The target is YkuD, a putative L,D-transpeptidase from Bacillus subtilis. The binder's site on it is made mostly of loops and strands, with a helical patch alongside.

Target sequence: MLTYQVKQGDTLNSIAADFRISTAALLQANPSLQAGLTAGQSIVIPGLPDPYTIPYHIAVSIGAKTLTLSLNNRVMKTYPIAVGKILTQTPTGEFYIINRQRNPGGPFGAYWLSLSKQHYGIHGTNNPASIGKAVSKGCIRMHNKDVIELASIVPNGTRVTINR

The starting design, a 68-residue minibinder: MRTIVVEVYGDLMVAARYADDDDYYAIDLNPEDRELDDDALAERLARTFVELAEDTDDDYRIRFARRR

Backbone model:
Amino acid sequence: MLTYQVKQGDTLNSIAADFRISTAALLQANPSLQAGLTAGQSIVIPGLPDPYTIPYHIAVSIGAKTLTLSLNNRVMKTYPIAVGKILTQTPTGEFYIINRQRNPGGPFGAYWLSLSKQHYGIHGTNNPASIGKAVSKGCIRMHNKDVIELASIVPNGTRVTINR
Amino acid sequence: MRTIVVEVYGDLMVAARYADDDDYYAIDLNPEDRELDDDALAERLARTFVELAEDTDDDYRIRFARRR
Repeated sequence: MLTYQVKQGDTLNSIAADFRISTAALLQANPSLQAGLTAGQSIVIPGLPDPYTIPYHIAVSIGAKTLTLSLNNRVMKTYPIAVGKILTQTPTGEFYIINRQRNPGGPFGAYWLSLSKQHYGIHGTNNPASIGKAVSKGCIRMHNKDVIELASIVPNGTRVTINR
Repeated sequence: MRTIVVEVYGDLMVAARYADDDDYYAIDLNPEDRELDDDALAERLARTFVELAEDTDDDYRIRFARRR
């Protein structure tokens, strides 16, 4: 199962929101949290595999507007993306794919992949002309064919690094 | 007074925007949101949208819809 290291400023509610689980589920998986939450503590996130058993890694470059998929540290594919304002206003970091929805439609196009940060996602589009550009809103936007392919390759739990 | 449009696309996220703007923020649906009626949910999502847009608007209308 995925193990998350608690950071300064985290609360039970903020961790639950980032991983889209209830606080009850988080407490049930981690009975010791009844006694409080301590920065540096490792906690288990139920419903996700250990990311270190997954050979894929996703690297997002905000500046290059690319999403790069690697297998065993070798680049497999690089996709063009649009990056939204929320992504440019947030620090770089390490995240995980945590859940997904096929064919949400509308502005999200053919697939939605949630990241382990509230409101962050990788998704398709109904505006393909925006790909390769900075857009004012949204997260990581991909061509529908590309996000379908990505979703078919990587499981939930896959590590995602977002860099400037 | 502006209108905030909130459109639900399935179980995981919504699109939110001002009615006079063609672009969207993606906003999560949390598990606890299932316990809210549509009016309470729409208000929570509109507040989140205002925060994400870095706006201080507290005088707005909400138009809420579920899409496929």

At the start, binder Y9 lies along the target's P104 to F108 loop, binder M13 and A26 rest against target F108 and W112, and binder D28 meets target R20 and H119. All structures and binding outcomes here are computed predictions, with nothing measured. Each step changes the parent sequence, meaning the best binder so far, and is compared with it.

## Step 1: Y9I/G10S

The predicted verdict on Y9I/G10S is greatly reduced binding. Isoleucine still touches target P104 and F108, but gives up tyrosine's coverage of G105 to P107 and its backbone hydrogen bond to Q101. Binder S10 gains a hydrogen bond to target Q101, while binder D11 loses its own. The branched isoleucine or the loss of a flexible glycine may unsettle this turn.

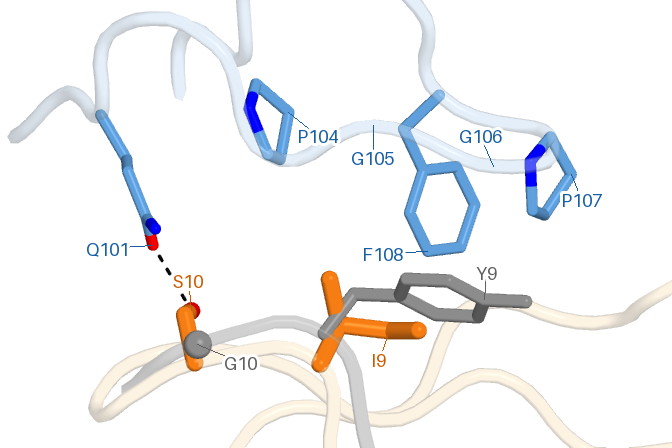
Y9I/G10S near target Q101 and P104 to F108, with old side chains gray, new ones orange and target residues blue. In every panel, a dashed line is a polar contact in that particular model; the text counts only contacts that most of the models share.

## Step 2: Y9R/Y24F

Y9R/Y24F is predicted to stabilize binding and becomes the parent sequence. Binder R9 keeps the backbone hydrogen bond to target Q101 but no longer covers G106 and P107. Binder F24 loses a backbone hydrogen bond to target G138 and now contacts F108 and R141 as well as P107. Dropping the hydroxyl may help the ring settle there, though neither change is tested alone.

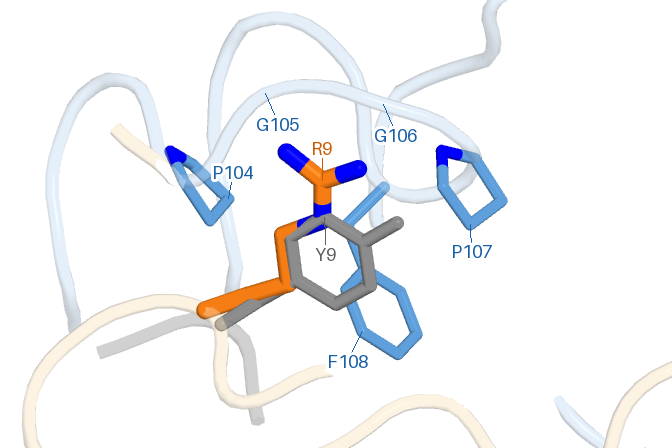
Y9R beside target residues P104 to F108.

## Step 3: R9W/R68L

R9W/R68L makes essentially no difference to predicted binding, so the parent sequence stays. Tryptophan spreads over target G105 to F108 but lacks the backbone hydrogen bond to Q101, plausibly an even trade. At the binder's C-terminus, R68 only grazes target P104, and leucine finds no lasting contact.

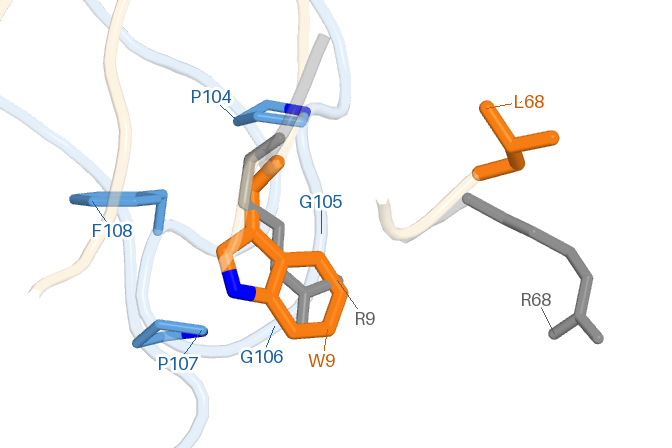
R9W/R68L with target residues P104 to F108.

## Step 4: R9P/L12N

For R9P/L12N, we'd expect binding to be much weaker than the parent sequence's. Binder L12 lies against target N99, R100 and Q101, whereas asparagine hardly reaches that strand, and the backbone hydrogen bonds from binder positions 11 and 12 to target Q101 disappear. Proline keeps position 9's bond to Q101 but loses target G105. Losing leucine's nonpolar bulk is a likely cost, and proline may also strain the binder's first strand.

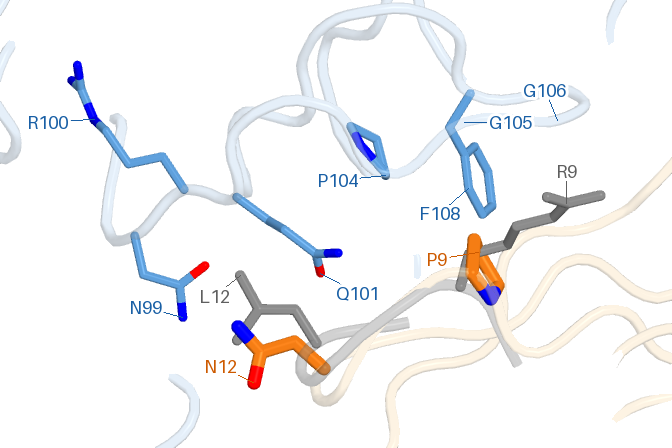
R9P/L12N with target N99 to Q101, P104 to G106 and F108.

## Step 5: R9T/L12K

The computed verdict on R9T/L12K is sharply reduced binding. The binder adopts a different pose in which neither new residue holds a contact, so these positions no longer grip target N99 to Q101 or the P104 loop. Both polar replacements of binder L12 accompany large losses, which suggests a need for a hydrophobic side chain, although position 9 changes each time too.

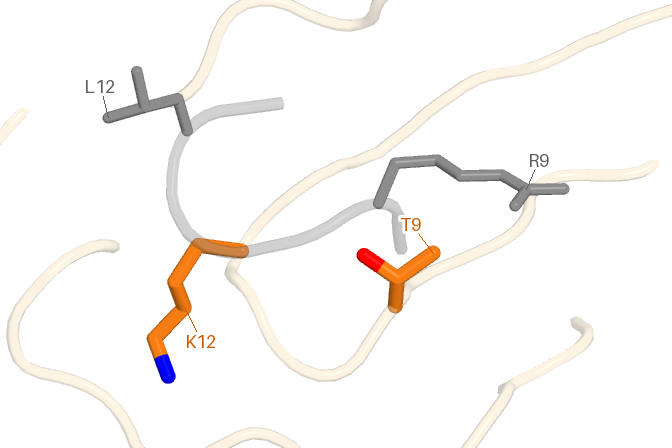
R9T/L12K with the old binder laid onto the new pose and no target residue near enough to draw.

## Step 6: I27S/L52R

I27S/L52R comes out neutral for predicted binding and is not kept. Binder I27 only brushes target H119, while serine hydrogen bonds to it, and binder R52 leans on that histidine as leucine does. Elsewhere, binder L12 slips off target N99 and R100, which may offset the new bond.

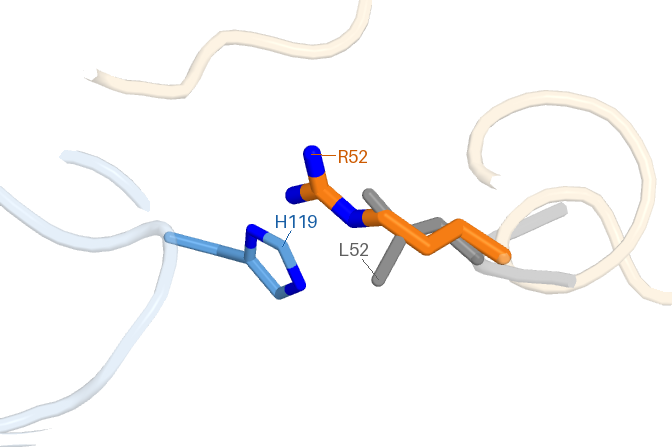
L52R next to target H119.

## Step 7: V14Y/A15W

V14Y/A15W makes predicted binding weaker. Binder position 14 scarcely meets target F108 with either side chain. Tryptophan at 15 adds target P107 to alanine's contact with F108, but binder R9 leaves F108 and hydrogen bonds to the backbone of target P104 and G105. The added bulk may crowd its neighbours, so more contact need not mean a better fit.

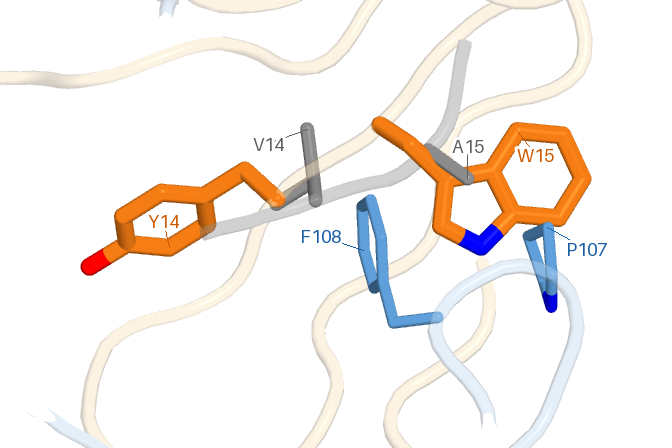
V14Y/A15W with target P107 and F108.

## Step 8: D23Q/D28A

For D23Q/D28A, we'd expect binding on par with the parent sequence, which stays. Glutamine replaces a salt bridge to target K85 with hydrogen bonds to K85 and K137. Alanine loses the salt bridge to target R20 and the side-chain bond to H119's backbone, yet touches both residues and keeps its own backbone bond to H119. Neither negative charge appears essential.

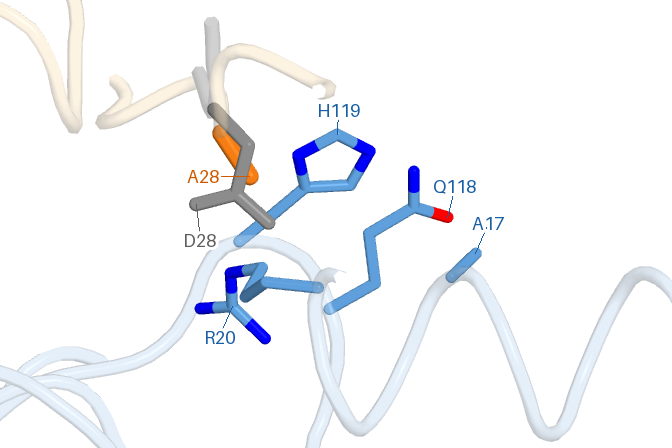
D28A among target A17, R20, Q118 and H119.

## Step 9: A26N/L52H

The predicted verdict on A26N/L52H is unchanged binding, and the pair is set aside. Asparagine keeps alanine's contacts with target F108 and W112 and adds a hydrogen bond to the H119 backbone. Binder H52 reaches target Y120 as well as H119. The cost of stripping water from a polar amide may cancel these gains.

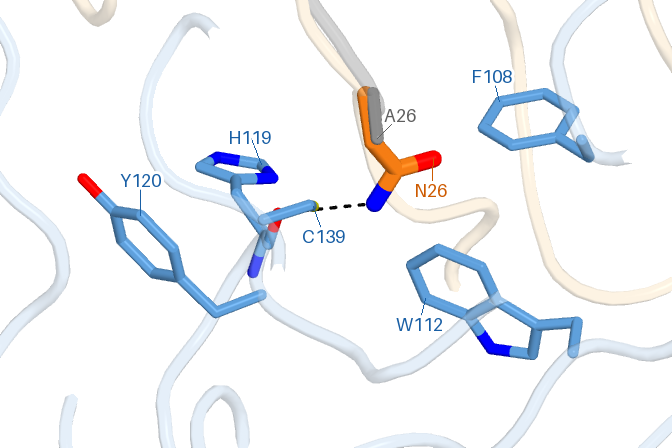
A26N with target F108, W112, H119, Y120 and C139.

## Step 10: M13R/F24L

M13R/F24L is modelled as strongly destabilizing for binding. In the parent sequence, M13 sits on target F108 and W112, and F24 on target P107, F108 and R141. The variant docks differently, with neither replacement in steady contact. A long, charged arginine may be hard to accommodate on the aromatic patch, but its effect can't be separated from leucine's.

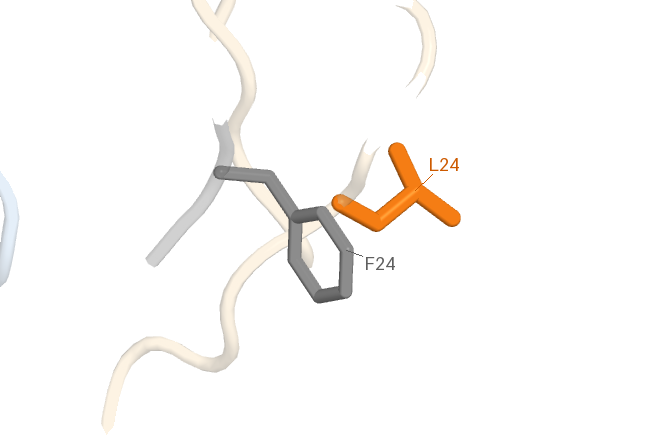
F24L with the old binder overlaid on the new pose and no target residue within drawing range.

## Step 11: M13N/F24D

M13N/F24D leaves predicted binding about the same, and the parent sequence stands. Asparagine retains only target W112 and aspartate only target P107, so both lose F108. New salt bridges from binder D21 to target K137 and binder D23 to target R141 may compensate, though D23 lets go of target K85. Neither position seems to require a hydrophobic residue.

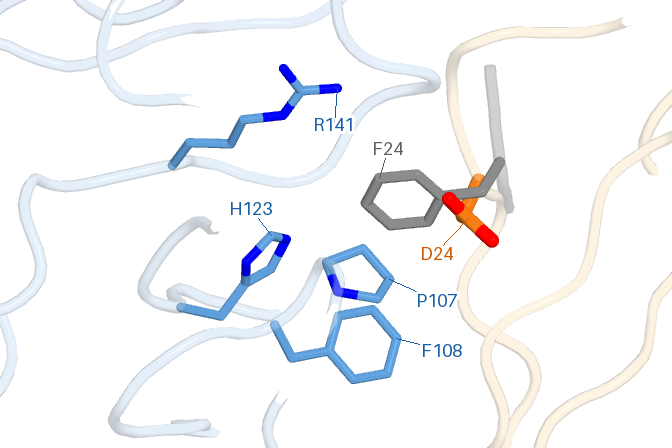
F24D with target P107, F108, H123 and R141.

## Step 12: R9Y/M13V

For R9Y/M13V, we'd expect slightly stronger binding than the parent sequence's, and both changes carry forward. Tyrosine again covers target P104 to F108, regaining G106 and P107 while keeping the backbone bond to Q101. Valine holds methionine's contacts with target F108 and W112. A flat ring suits a glycine- and proline-rich surface, and valine suits a strand, so either could contribute.

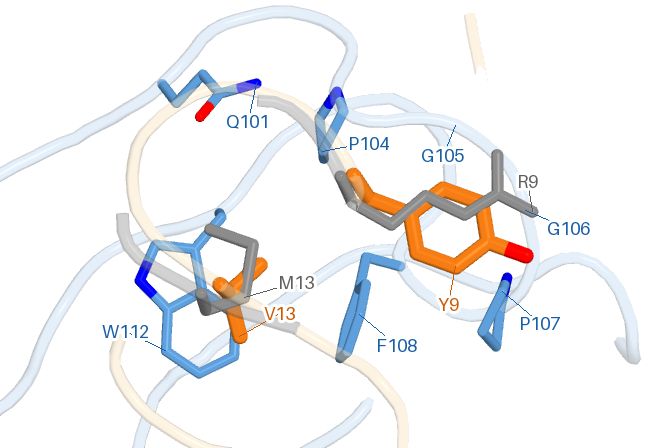
R9Y/M13V with target Q101, P104 to F108 and W112.

## Step 13: V13I/A26Y

The computed verdict on V13I/A26Y is greatly reduced binding. Isoleucine keeps valine's contacts and adds target P104. Tyrosine at binder position 26 stays on target F108 but leaves W112, extending to K137 and C139 and hydrogen bonding to H123. My reading is that the ring is too large for alanine's spot despite these new contacts, though isoleucine may share the cost.

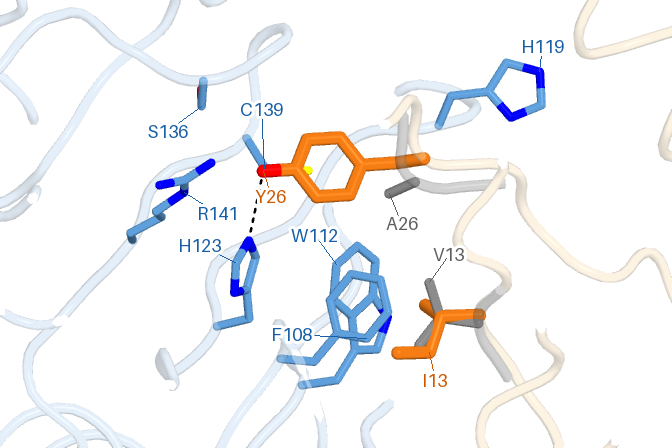
V13I/A26Y with target F108, W112, H119, H123, S136, C139 and R141.

## Step 14: G10S/D11S

G10S/D11S is predicted to be slightly destabilizing for binding. Binder S10 presses on target Q101 and P104 where glycine only skims Q101, and binder S11 adds a side-chain hydrogen bond to Q101. However, binder Y9 and L12 lose their backbone bonds to that glutamine. The turn's shape may matter more than extra polar groups.

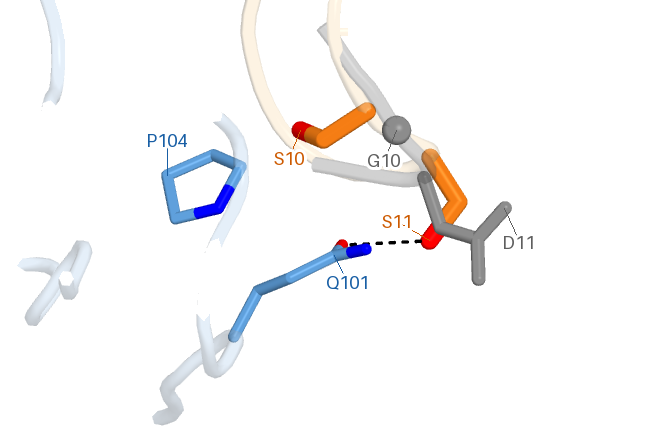
G10S/D11S beside target Q101 and P104.

## Step 15: D28T/R68N

D28T/R68N makes predicted binding slightly stronger and becomes the parent sequence. Threonine swaps the salt bridge to target R20 for a hydrogen bond, keeps the existing bonds to H119, and also bonds to that histidine's side chain and touches W112. Nearby, binder P31 settles onto target R20 and I21. Binder N68 just grazes target P104, where arginine has no stable contact. Threonine's hydroxyl and methyl plausibly suit this partly polar, partly aromatic spot, but the changes aren't separated.

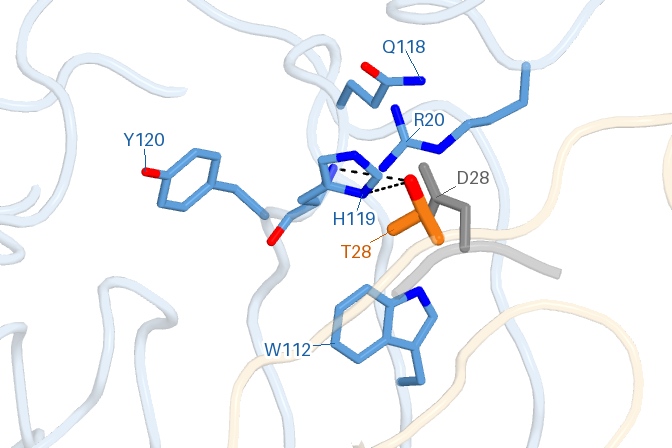
D28T among target R20, W112 and Q118 to Y120.

## Step 16: Y9W/F24M

For Y9W/F24M, we'd expect slightly weaker binding than the parent sequence's. Tryptophan covers the same target loop as tyrosine but, as in step 3, lacks the backbone bond to Q101. Methionine keeps phenylalanine's contacts with target P107 and F108. The missing bond or methionine's greater flexibility could explain the small loss.

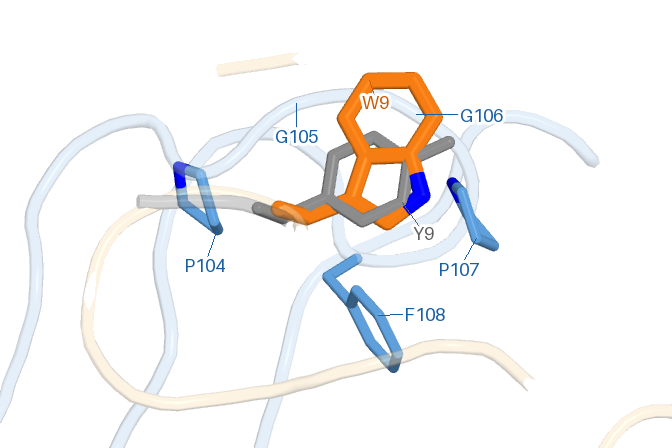
Y9W along target P104 to F108.

## Step 17: A26P/E54G

The modelled verdict on A26P/E54G is unchanged binding, so neither change is kept. Proline stays on target F108 and exchanges W112 for C139, while binder position 54 has no lasting contact either way. Together with the asparagine and tyrosine variants, this suggests that position 26 accepts compact side chains of varied chemistry.

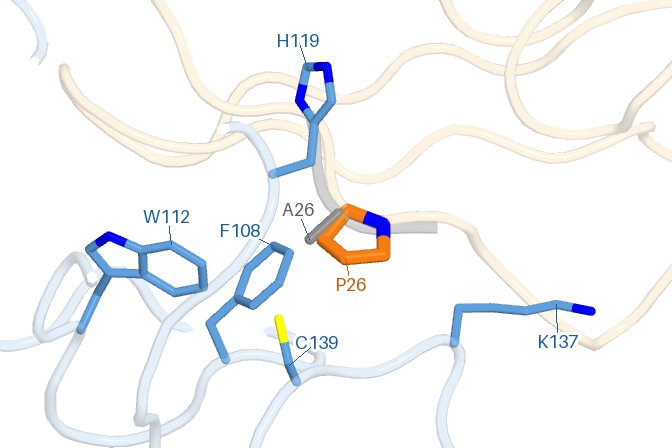
A26P with target F108, W112, H119, K137 and C139.

## Step 18: D11L/E32H

D11L/E32H is neutral for predicted binding and is left behind. Binder position 11 bonds to target Q101 through its backbone, which probably explains why leucine can stand in for aspartate. Histidine loses binder E32's contact with target S22 at no evident cost.

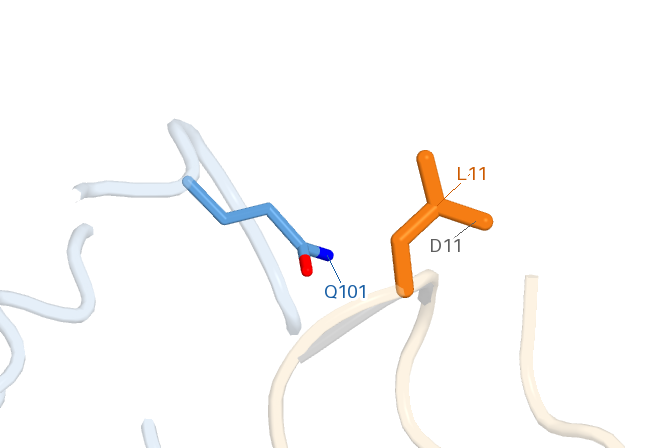
D11L next to target Q101.

## Step 19: Y9R/E43R

Y9R/E43R makes no real difference to predicted binding, and the parent sequence is retained. Binder R9 again gives up target G106 and P107 but keeps the backbone bond to Q101, and binder position 43 stays out of the interface. A new salt bridge from binder D23 to target K137, and binder F24's contact with target R141, may balance the reduced coverage.

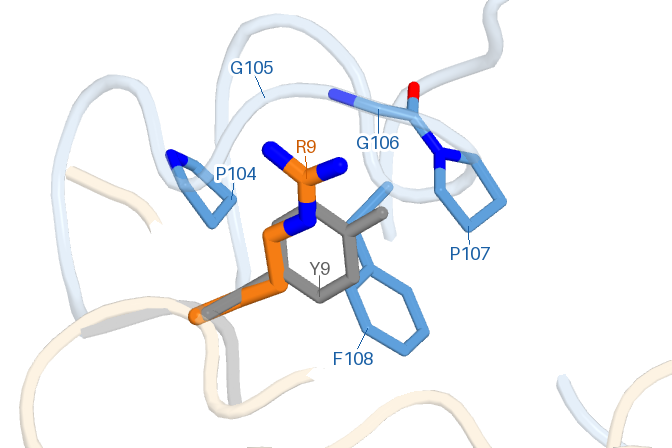
Y9R against target P104 to F108.

## What this target wants

The best design carries Y24F/M13V/D28T/R68N relative to the start, with position 9 back at tyrosine. It is predicted to bind far better than the starting design, and its interface is modelled with confidence.

Final sequence: MRTIVVEVYGDLVVAARYADDDDFYAITLNPEDRELDDDALAERLARTFVELAEDTDDDYRIRFARRN

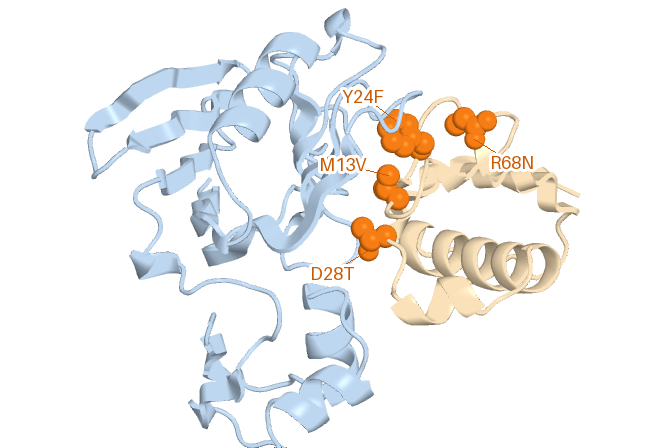
The whole final complex, with the target pale blue, the binder pale orange and side chains that differ from the start as orange spheres.

Because the changes come in pairs, preferences at single positions are inferences. The predictions favor a binder turn at positions 9 to 12 that offers backbone hydrogen bonds to target Q101. That goes with tyrosine or arginine at 9, glycine at 10 and leucine at 12, while the side chain at 11 seems freer.

Around target P107, F108 and W112, the predictions favor valine at binder position 13, compact residues such as alanine at 15 and 26, and phenylalanine at 24, although asparagine at 13 with aspartate at 24 is tolerated. Between target R20 and H119, binder position 28 keeps its backbone bond with every residue tried, and threonine appears in the best design without any need for a salt bridge.

The changes to avoid are those that accompany the clearest predicted losses: polar replacements for binder L12, Y9I with G10S, M13R with F24L, and large aromatic residues at 14 and 15 or at 26.